A nanobody against sporulation protein YabP

YabP is a sporulation protein from Bacillota, and the chain used here may represent one domain of it. The site addressed by the nanobody (VHH) consists mainly of strands and an adjoining loop, where acidic side chains lie near hydrophobic ones and exposed backbone.

Target sequence: MGYDNERPAPHHVVLEERGSLSISGVNDVESFDDRSVTMTTVAGTMVVSGEGLHIEKFSMDGGDLRVEGKINAITYEDDRPGESAGFFSRLFR

Starting nanobody: QVQLQESGGGLVQPGGSLRLSCAASGDVLSIKRMGWYRQSPGKQRELVATIDSGDIASHVYSVKGRFTISRENAKNAWYLQMNSLKPEDTGVYYCHARFRSGPSSWGQGTQVTVSS

In silico complex, binder last:
């Protein structure tokens, strides 16, 4: 059973004081600004919503992401046709 | 697939400036997002800045206000303007192209050394 490069780490999400968010198992950061951070993870697409958000560190090789700011929500988006996947995109157009 | 070539690195004193360039060739229109990453000795490649196809730029906290990512559509080129350089900015800087599907592409890197 031969596969490509295996992802080395599980997916952990640690929120401290609602102001510092550490995430592992991150494959890529799709987009980020002071209101939201969208990423792909080994556990699916994840959106962090908040205020004054910024990235302290993202290691592509290690899959580690640190987000700072006021965290309002952490949401996983399933790949479903036409329903929940479009909601936040429409709000931020 | 694209080929990426960085240039503009060098030796500079603290407080100095450099402008890095990333030239892209091949299927350039397929690029969804371009980024700059840097790798300090003994560390992994870490994000510095990104710019998407809609010219929305984002910078990590440690470089905000000092570095600016930009693009020049006519030349298929991306830039990283680096001002107020500090010794901790020393490393190899890579440009990185993300596509809508398939593996991403890395340049070969350009060395930036900030030392008095």
């Amino acid at each position: 059973m031969g596969y490509d490069n295996e992802r080395p780490a599980p997916h952990h999400v640690v929120l401290e004081e609602r102001g510092s968010l550490s995430i592992s198992g991150v494959n890529d950061v799709e987009s980020f600004d002071d209101r939201s951070v969208t990423m792909t993870t080994v556990a699916g697409t994840m959106v962090v919503s908040g205020e004054g958000l910024h990235i302290e560190k993202f290691s592509m090789d290690g899959g580690d992401l640190r987000v700072e700011g006021k965290i309002n929500a952490i949401t996983y988006e399933d790949d479903r046709p036409g329903e929940s996947a479009g909601f936040f995109s429409r709000l931020f157009r | 697939q694209v080929q990426l070539q960085e240039s503009g690195g060098g030796l500079v004193q603290p407080g100095g400036s450099l402008r890095l360039s990333c030239a892209a060739s091949g299927d350039v229109l397929s690029i969804k997002r371009m980024g700059w990453y840097r790798q300090s000795p003994g560390k992994q490649r870490e994000l510095v800045a990104t710019i998407d196809s809609g010219d929305i730029a984002s910078h990590v906290y440690s470089v905000k206000g000092r570095f600016t990512i930009s693009r020049e559509n006519a030349k298929n080129a991306w830039y990283l303007q680096m001002n107020s350089l500090k010794p901790e900015d020393t490393g190899v800087y890579y440009c990185h192209a993300r596509f809508r599907s398939g593996p991403s592409s890395w340049g070969q890197g350009t060395q930036v050394t900030v030392s008095s």

All structures and binding outcomes here are computed, and none has been measured. Residues are numbered sequentially along each chain, without an antibody numbering scheme.

At the start, binder Lys32, Arg33 and Arg98 face the acidic patch formed by target Asp28 and Glu30. The binder's framework covers much of the remaining site, including target Phe32 and the stretch from His54 to Gly62. Each mutant is made from the running best, initially the starting nanobody.

The first mutation is Ser58Leu, in CDR2. The serine rests against target Phe32 and hydrogen bonds to its backbone. Compared with the running best, the mutant is predicted to bind worse, and it is set aside. Leucine touches target Phe32 and Ile55 but loses the hydrogen bond, while binder Leu47 and Val60 lose their respective contacts with those residues. The larger side chain seems to displace existing packing.

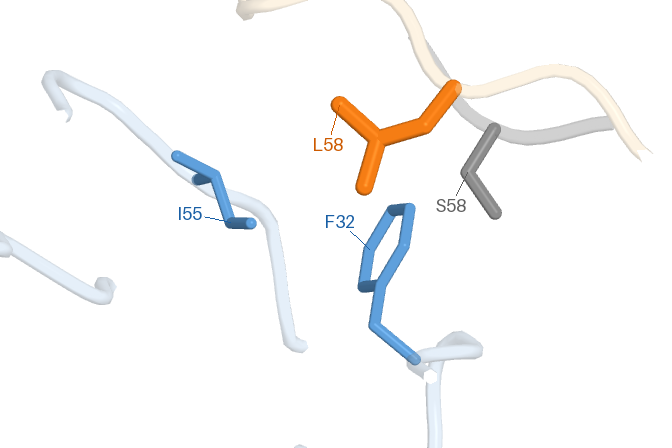
Ser58Leu beside target Phe32 and Ile55, with the old side chain gray, the new one orange and target residues blue. Throughout, dashed lines are the polar contacts of just the one model drawn; the text follows the consensus of the predictions, so the two can differ.

The next mutant combines Arg33Leu, Ser58Asp and Arg98Glu. Arg33 in CDR1 and Arg98 in CDR3 both form salt bridges with target Asp28, Arg33 also bonds to the backbone of target Val29 and Glu30, and Ser58 meets target Phe32. On this prediction, the combination would make binding much weaker, and it is dropped. No reliable bound arrangement emerges. Removing positive charges and adding negative ones near an acidic patch is a plausible cause, though no single mutation can be blamed.

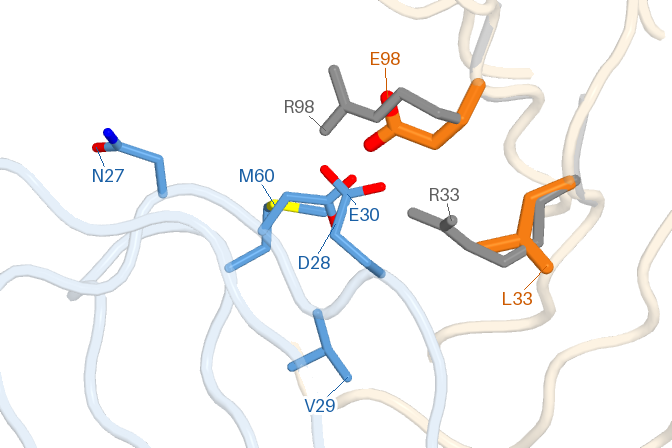
Arg33Leu and Arg98Glu, overlaid on the earlier design's pose, with target Asp28, Val29 and Glu30.

Ile56Arg changes a CDR2 residue that has no stable contact with the target. There is reason to expect that it makes binding stronger, and the mutant becomes the running best. The arginine only grazes target Asp33, and binder Tyr61 loses its packing against target Glu56. Attraction to the aspartate may help, but so slight a contact is an uncertain explanation.

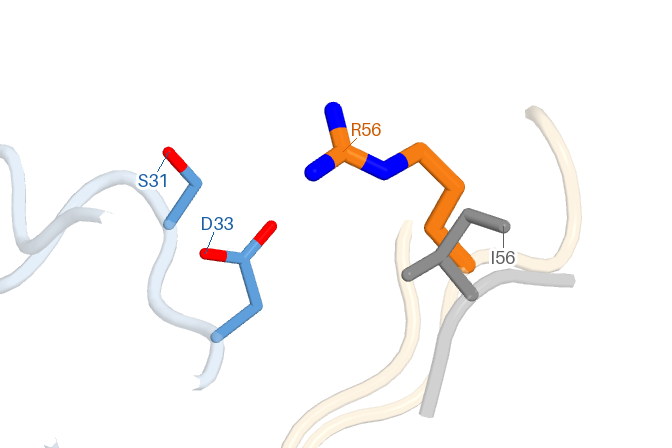
Ile56Arg with target Ser31 and Asp33.

Consider Met34Ile, at a CDR1 position that makes no lasting contact with YabP. Relative to the running best, the predicted affinity is raised, and the mutation is carried forward with Ile56Arg. Isoleucine does not engage the target either, so the contacts do not explain the gain. A branched side chain might alter the support for neighboring binder Arg33.

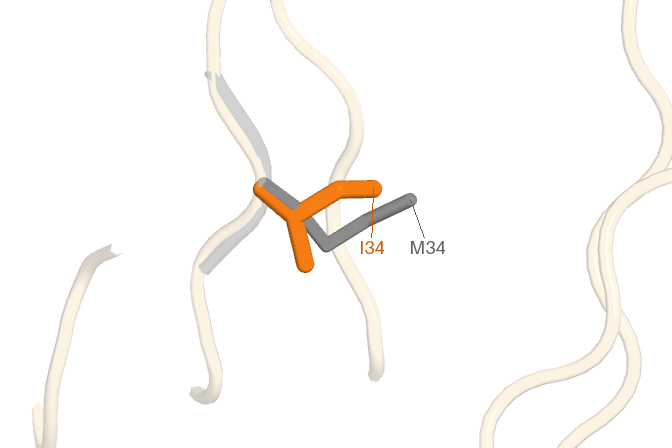
Met34Ile, with the old binder overlaid on the new pose and no target residue near enough to draw.

Arg98Glu, now alone, reverses the charge of a side chain that lies against target Asp28 and forms a salt bridge with it. In the model, this mutant performs far worse than the running best and is discarded. The glutamate places a negative charge close to Asp28, and binder Lys32 and Arg33 lose the salt bridges that both have by now with target Glu30. Repulsion probably unsettles the whole charged patch.

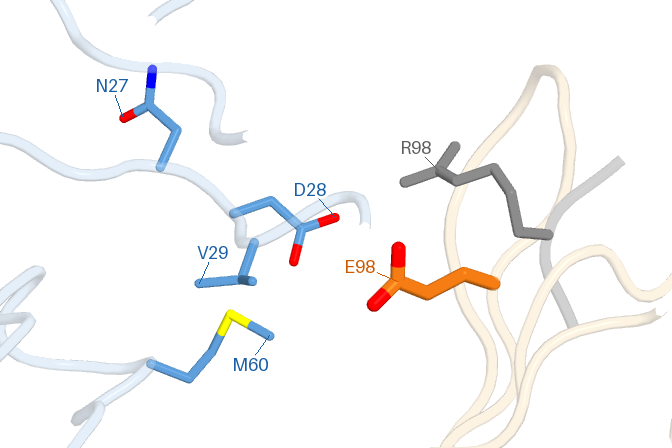
Arg98Glu with target Asn27, Asp28, Val29 and Met60.

Ser58Arg puts a long, positive side chain in place of the serine that bonds to the backbone of target Phe32. Its computed binding is judged far worse than that of the running best, which stands. Arginine preserves the hydrogen bond and the packing, and binder Arg45 gains packing against target Asp61, but binder Arg33 loses its packing and salt bridge with target Glu30. Accommodating the extra bulk may disturb the fit elsewhere.

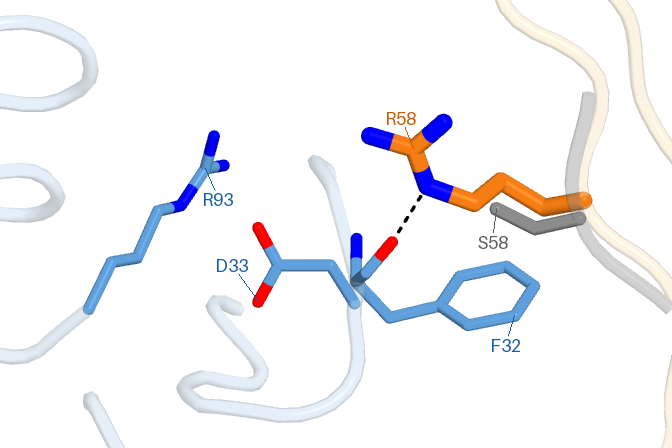
Ser58Arg with target Phe32, Asp33 and Arg93.

Ser58Asn exchanges the same serine, against target Phe32, for a somewhat larger polar residue. The prediction is that binding would be much weaker, so serine stays. Asparagine makes the same kinds of contact, which leaves the loss unexplained. The position may demand a spacing that only a small side chain allows.

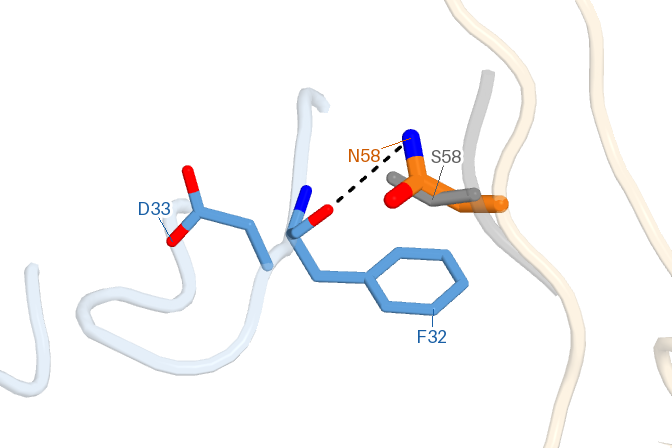
Ser58Asn with target Phe32 and Asp33.

Arg33Tyr replaces the arginine that pairs with target Asp28 and Glu30. There is reason to expect much weaker binding, and the mutation is not kept. Tyrosine lies against Glu30 but cannot form salt bridges, and the binder shifts on the target. Binder Arg45 and Trp106 gain contacts with target Met60, while binder His96 leaves Met60 and binder Lys32 loses its bridge to Glu30. The new contacts apparently cannot replace the lost charge pairing.

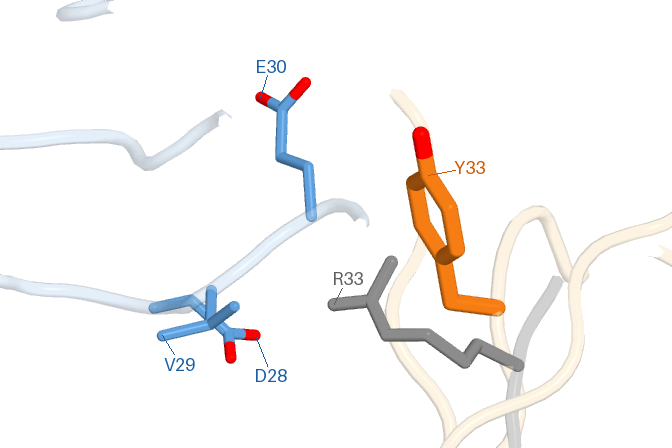
Arg33Tyr with target Asp28, Val29 and Glu30.

Leu29Arg, Asp55Gly and Arg100Trp come together, in CDR1, CDR2 and CDR3 respectively. None of the original residues has a steady contact with the target. The modelled affinity is raised, and this mutant becomes the running best. The new residues also stay clear of the target, although binder Tyr61 regains its packing against target Glu56. An indirect effect on loop shape is possible, but this mutant cannot show which mutation is responsible.

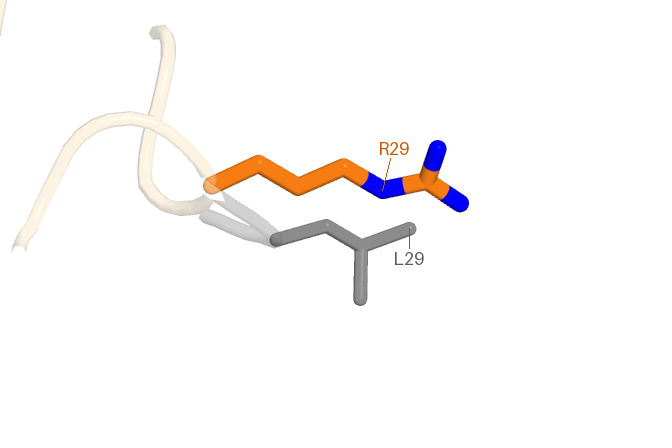
Leu29Arg, with no target residue near enough to draw.

Ser58Tyr introduces an aromatic ring where serine touches target Phe32 and bonds to its backbone. The mutant is predicted to perform far worse than the running best and is dropped. Tyrosine rests against Phe32, as binder Thr50 now does, but the hydrogen bond is gone. Binder Lys32 and Arg33 also lose their salt bridges to the acidic patch, suggesting that bulk here is felt across the interface.

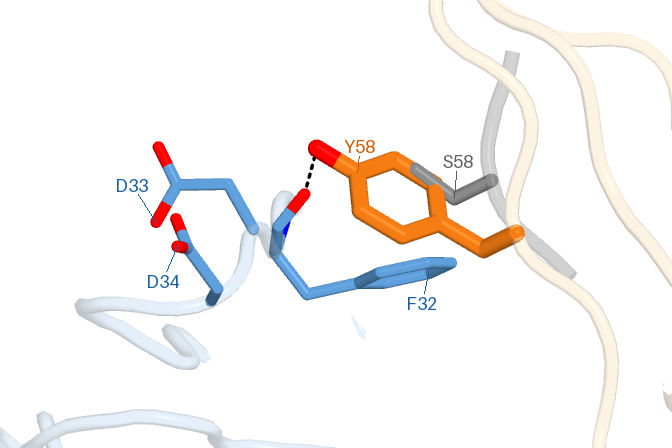
Ser58Tyr with target Phe32, Asp33 and Asp34.

Ser58Lys substitutes a flexible, positive side chain for the serine at target Phe32. Set against the running best, its predicted binding is far worse, and serine is retained. Lysine keeps the hydrogen bond and packing, and only the contact between binder Tyr61 and target Glu56 disappears. That hardly accounts for so large a loss, but the result fits a preference for a small residue.

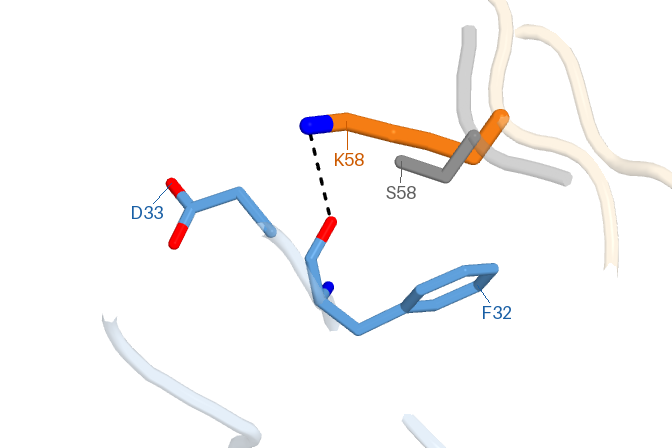
Ser58Lys with target Phe32 and Asp33.

His96Ala removes a CDR3 ring that lies against target Met60. On this prediction, it would make binding weaker, and it is not carried forward. Alanine makes no stable target contact, and binder Tyr37 and Tyr61 lose their packing against target Phe58 and Glu56, respectively. A new backbone hydrogen bond between binder Arg45 and Met60 does not appear to compensate. The histidine probably fills space that a methyl group leaves empty.

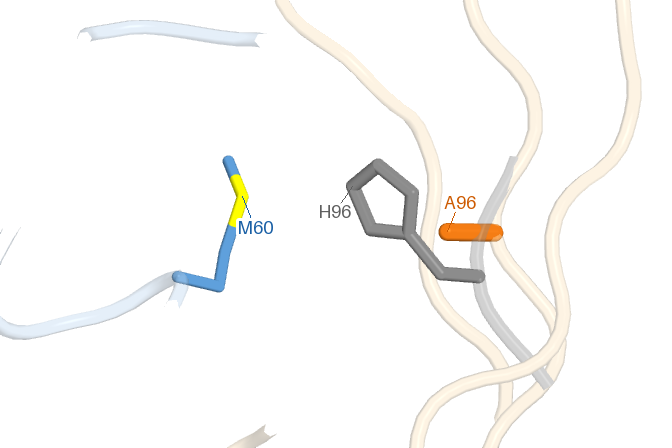
His96Ala with target Met60.

Ser104Arg alters a CDR3 serine that, in the running best, hydrogen bonds to the backbone of target Arg93. Binding is expected to be much weaker, and the mutant is set aside. The arginine gives up that bond to pack and form a salt bridge with target Asp28, while binder Arg98 gains a bridge to target Glu30. These contacts look favorable and do not readily explain the result. The backbone bond may matter more, or another arginine may crowd an already occupied patch.

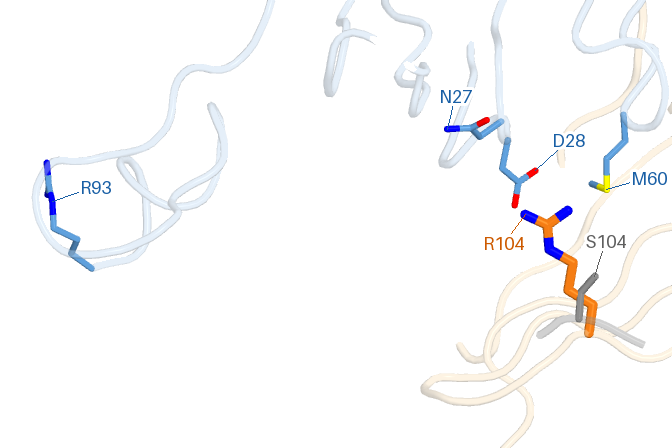
Ser104Arg with target Asn27, Asp28, Met60 and Arg93.

Consider Arg33His, Pro103Val and Ser104Pro together. Binder Arg33 holds the acidic patch and its backbone, Pro103 rests against target Phe92, and Ser104 bonds to target Arg93. The computed affinity is greatly lowered, and the running best is unchanged. Histidine only brushes target Asp28, Val29 and Glu30, and neither new CDR3 residue engages the target. Binder Tyr37 and Arg45 gain hydrogen bonds to target Asp28 and Met60, respectively. The losses in both loops probably outweigh these gains, though their shares cannot be separated.

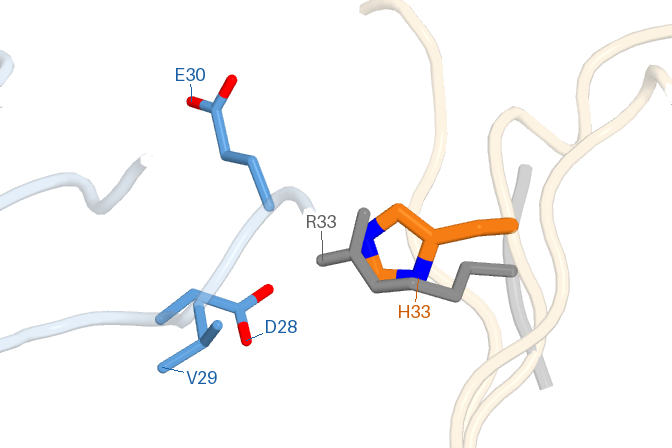
Arg33His with target Asp28, Val29 and Glu30.

Arg33Asn shortens and neutralizes the side chain that bridges target Asp28 and Glu30 and bonds to the backbone of Val29 and Glu30. In the calculation, the mutant performs far worse than the running best and is discarded. Asparagine manages only a hydrogen bond to Asp28. Together with the tyrosine result, this suggests that the position needs both the charge and the reach of arginine.

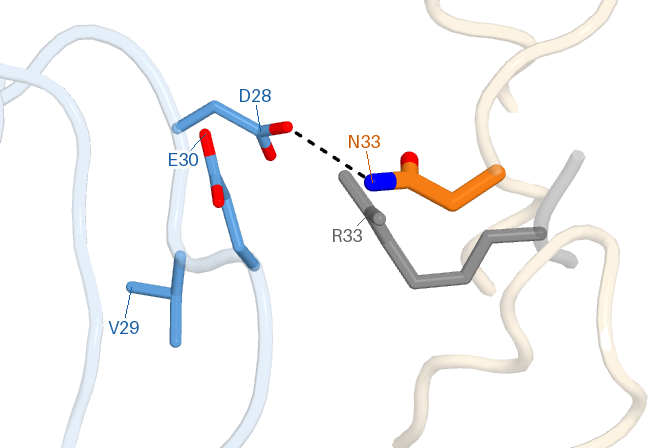
Arg33Asn with target Asp28, Val29 and Glu30.

Gly55Asp restores the original CDR2 residue in place of a glycine with no steady target contact. Its predicted binding is judged about equivalent to that of the running best, which keeps glycine. Aspartate does not engage the target either. The earlier gain from the triple mutant therefore probably comes from Leu29Arg, Arg100Trp or both.

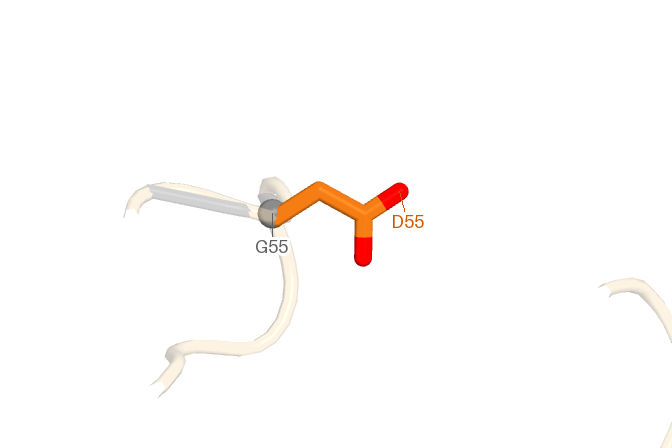
Gly55Asp, with no target residue near enough to draw.

Arg98Leu, Gly102Ile and Ser104Asn all change CDR3. Binder Arg98 pairs with target Asp28 and bonds to the backbone of target Phe92, Gly102 lightly touches Phe92, and Ser104 bonds to target Arg93. On this prediction, the combination would make binding much weaker, and it is dropped. Leucine rests against target Glu30, isoleucine has no stable contact, and asparagine just reaches Asp28. Binder Tyr37 and Arg45 gain hydrogen bonds, but binder Arg33 loses its polar contacts with Glu30, and His96 leaves target Met60. Losing the charge at position 98 is a likely contributor, although it is not isolated here.

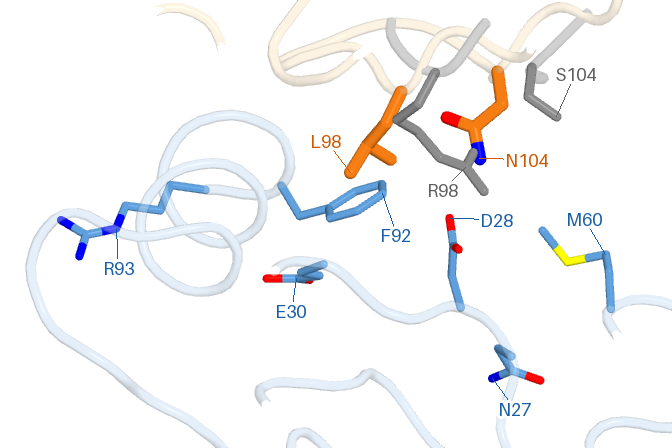
Arg98Leu and Ser104Asn with target Asp28, Glu30, Phe92 and Arg93.

The best design overall carries Leu29Arg, Met34Ile, Asp55Gly, Ile56Arg and Arg100Trp. It is predicted to bind far better than the starting nanobody, and its interface is modelled with confidence.

Final nanobody: QVQLQESGGGLVQPGGSLRLSCAASGDVRSIKRIGWYRQSPGKQRELVATIDSGGRASHVYSVKGRFTISRENAKNAWYLQMNSLKPEDTGVYYCHARFWSGPSSWGQGTQVTVSS

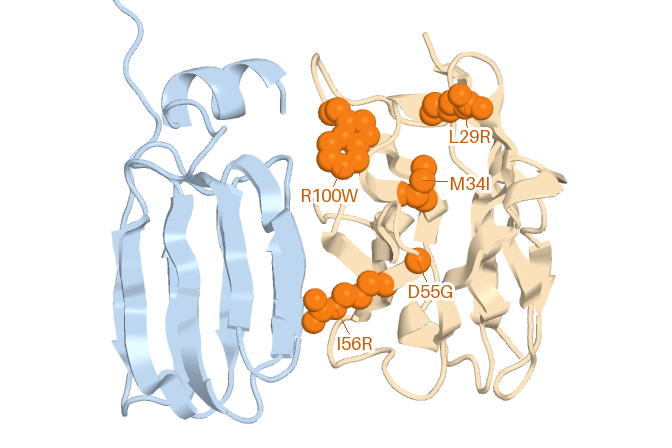
The final complex, with the target pale blue, the binder pale orange and the side chains that differ from the start as orange spheres.

The predictions favor a binder that meets target Asp28 and Glu30 with long, positive side chains, namely Arg33 and Arg98, accompanied by Lys32. They favor a small hydrogen-bonding residue, Ser58, against target Phe32, and the ring of His96 against target Met60. Ser104 is preferred where CDR3 meets the backbone of target Arg93, with Pro103 beside it on target Phe92. Binder framework residues Tyr37, Leu47, Val60 and Tyr61 supply packing, and Gln44, Arg45 and Glu46 supply polar contacts, although no mutant tests them.

The predictions disfavor neutral replacements for binder Arg33, a negative charge at position 98, an added arginine at 104, truncation at 96, and every larger residue tried at 58, even those that keep the hydrogen bond. The predicted gains come from positions with little or no target contact, such as Ile34, Arg56 and probably Arg29 or Trp100, while the residues that carry the interface stay in place.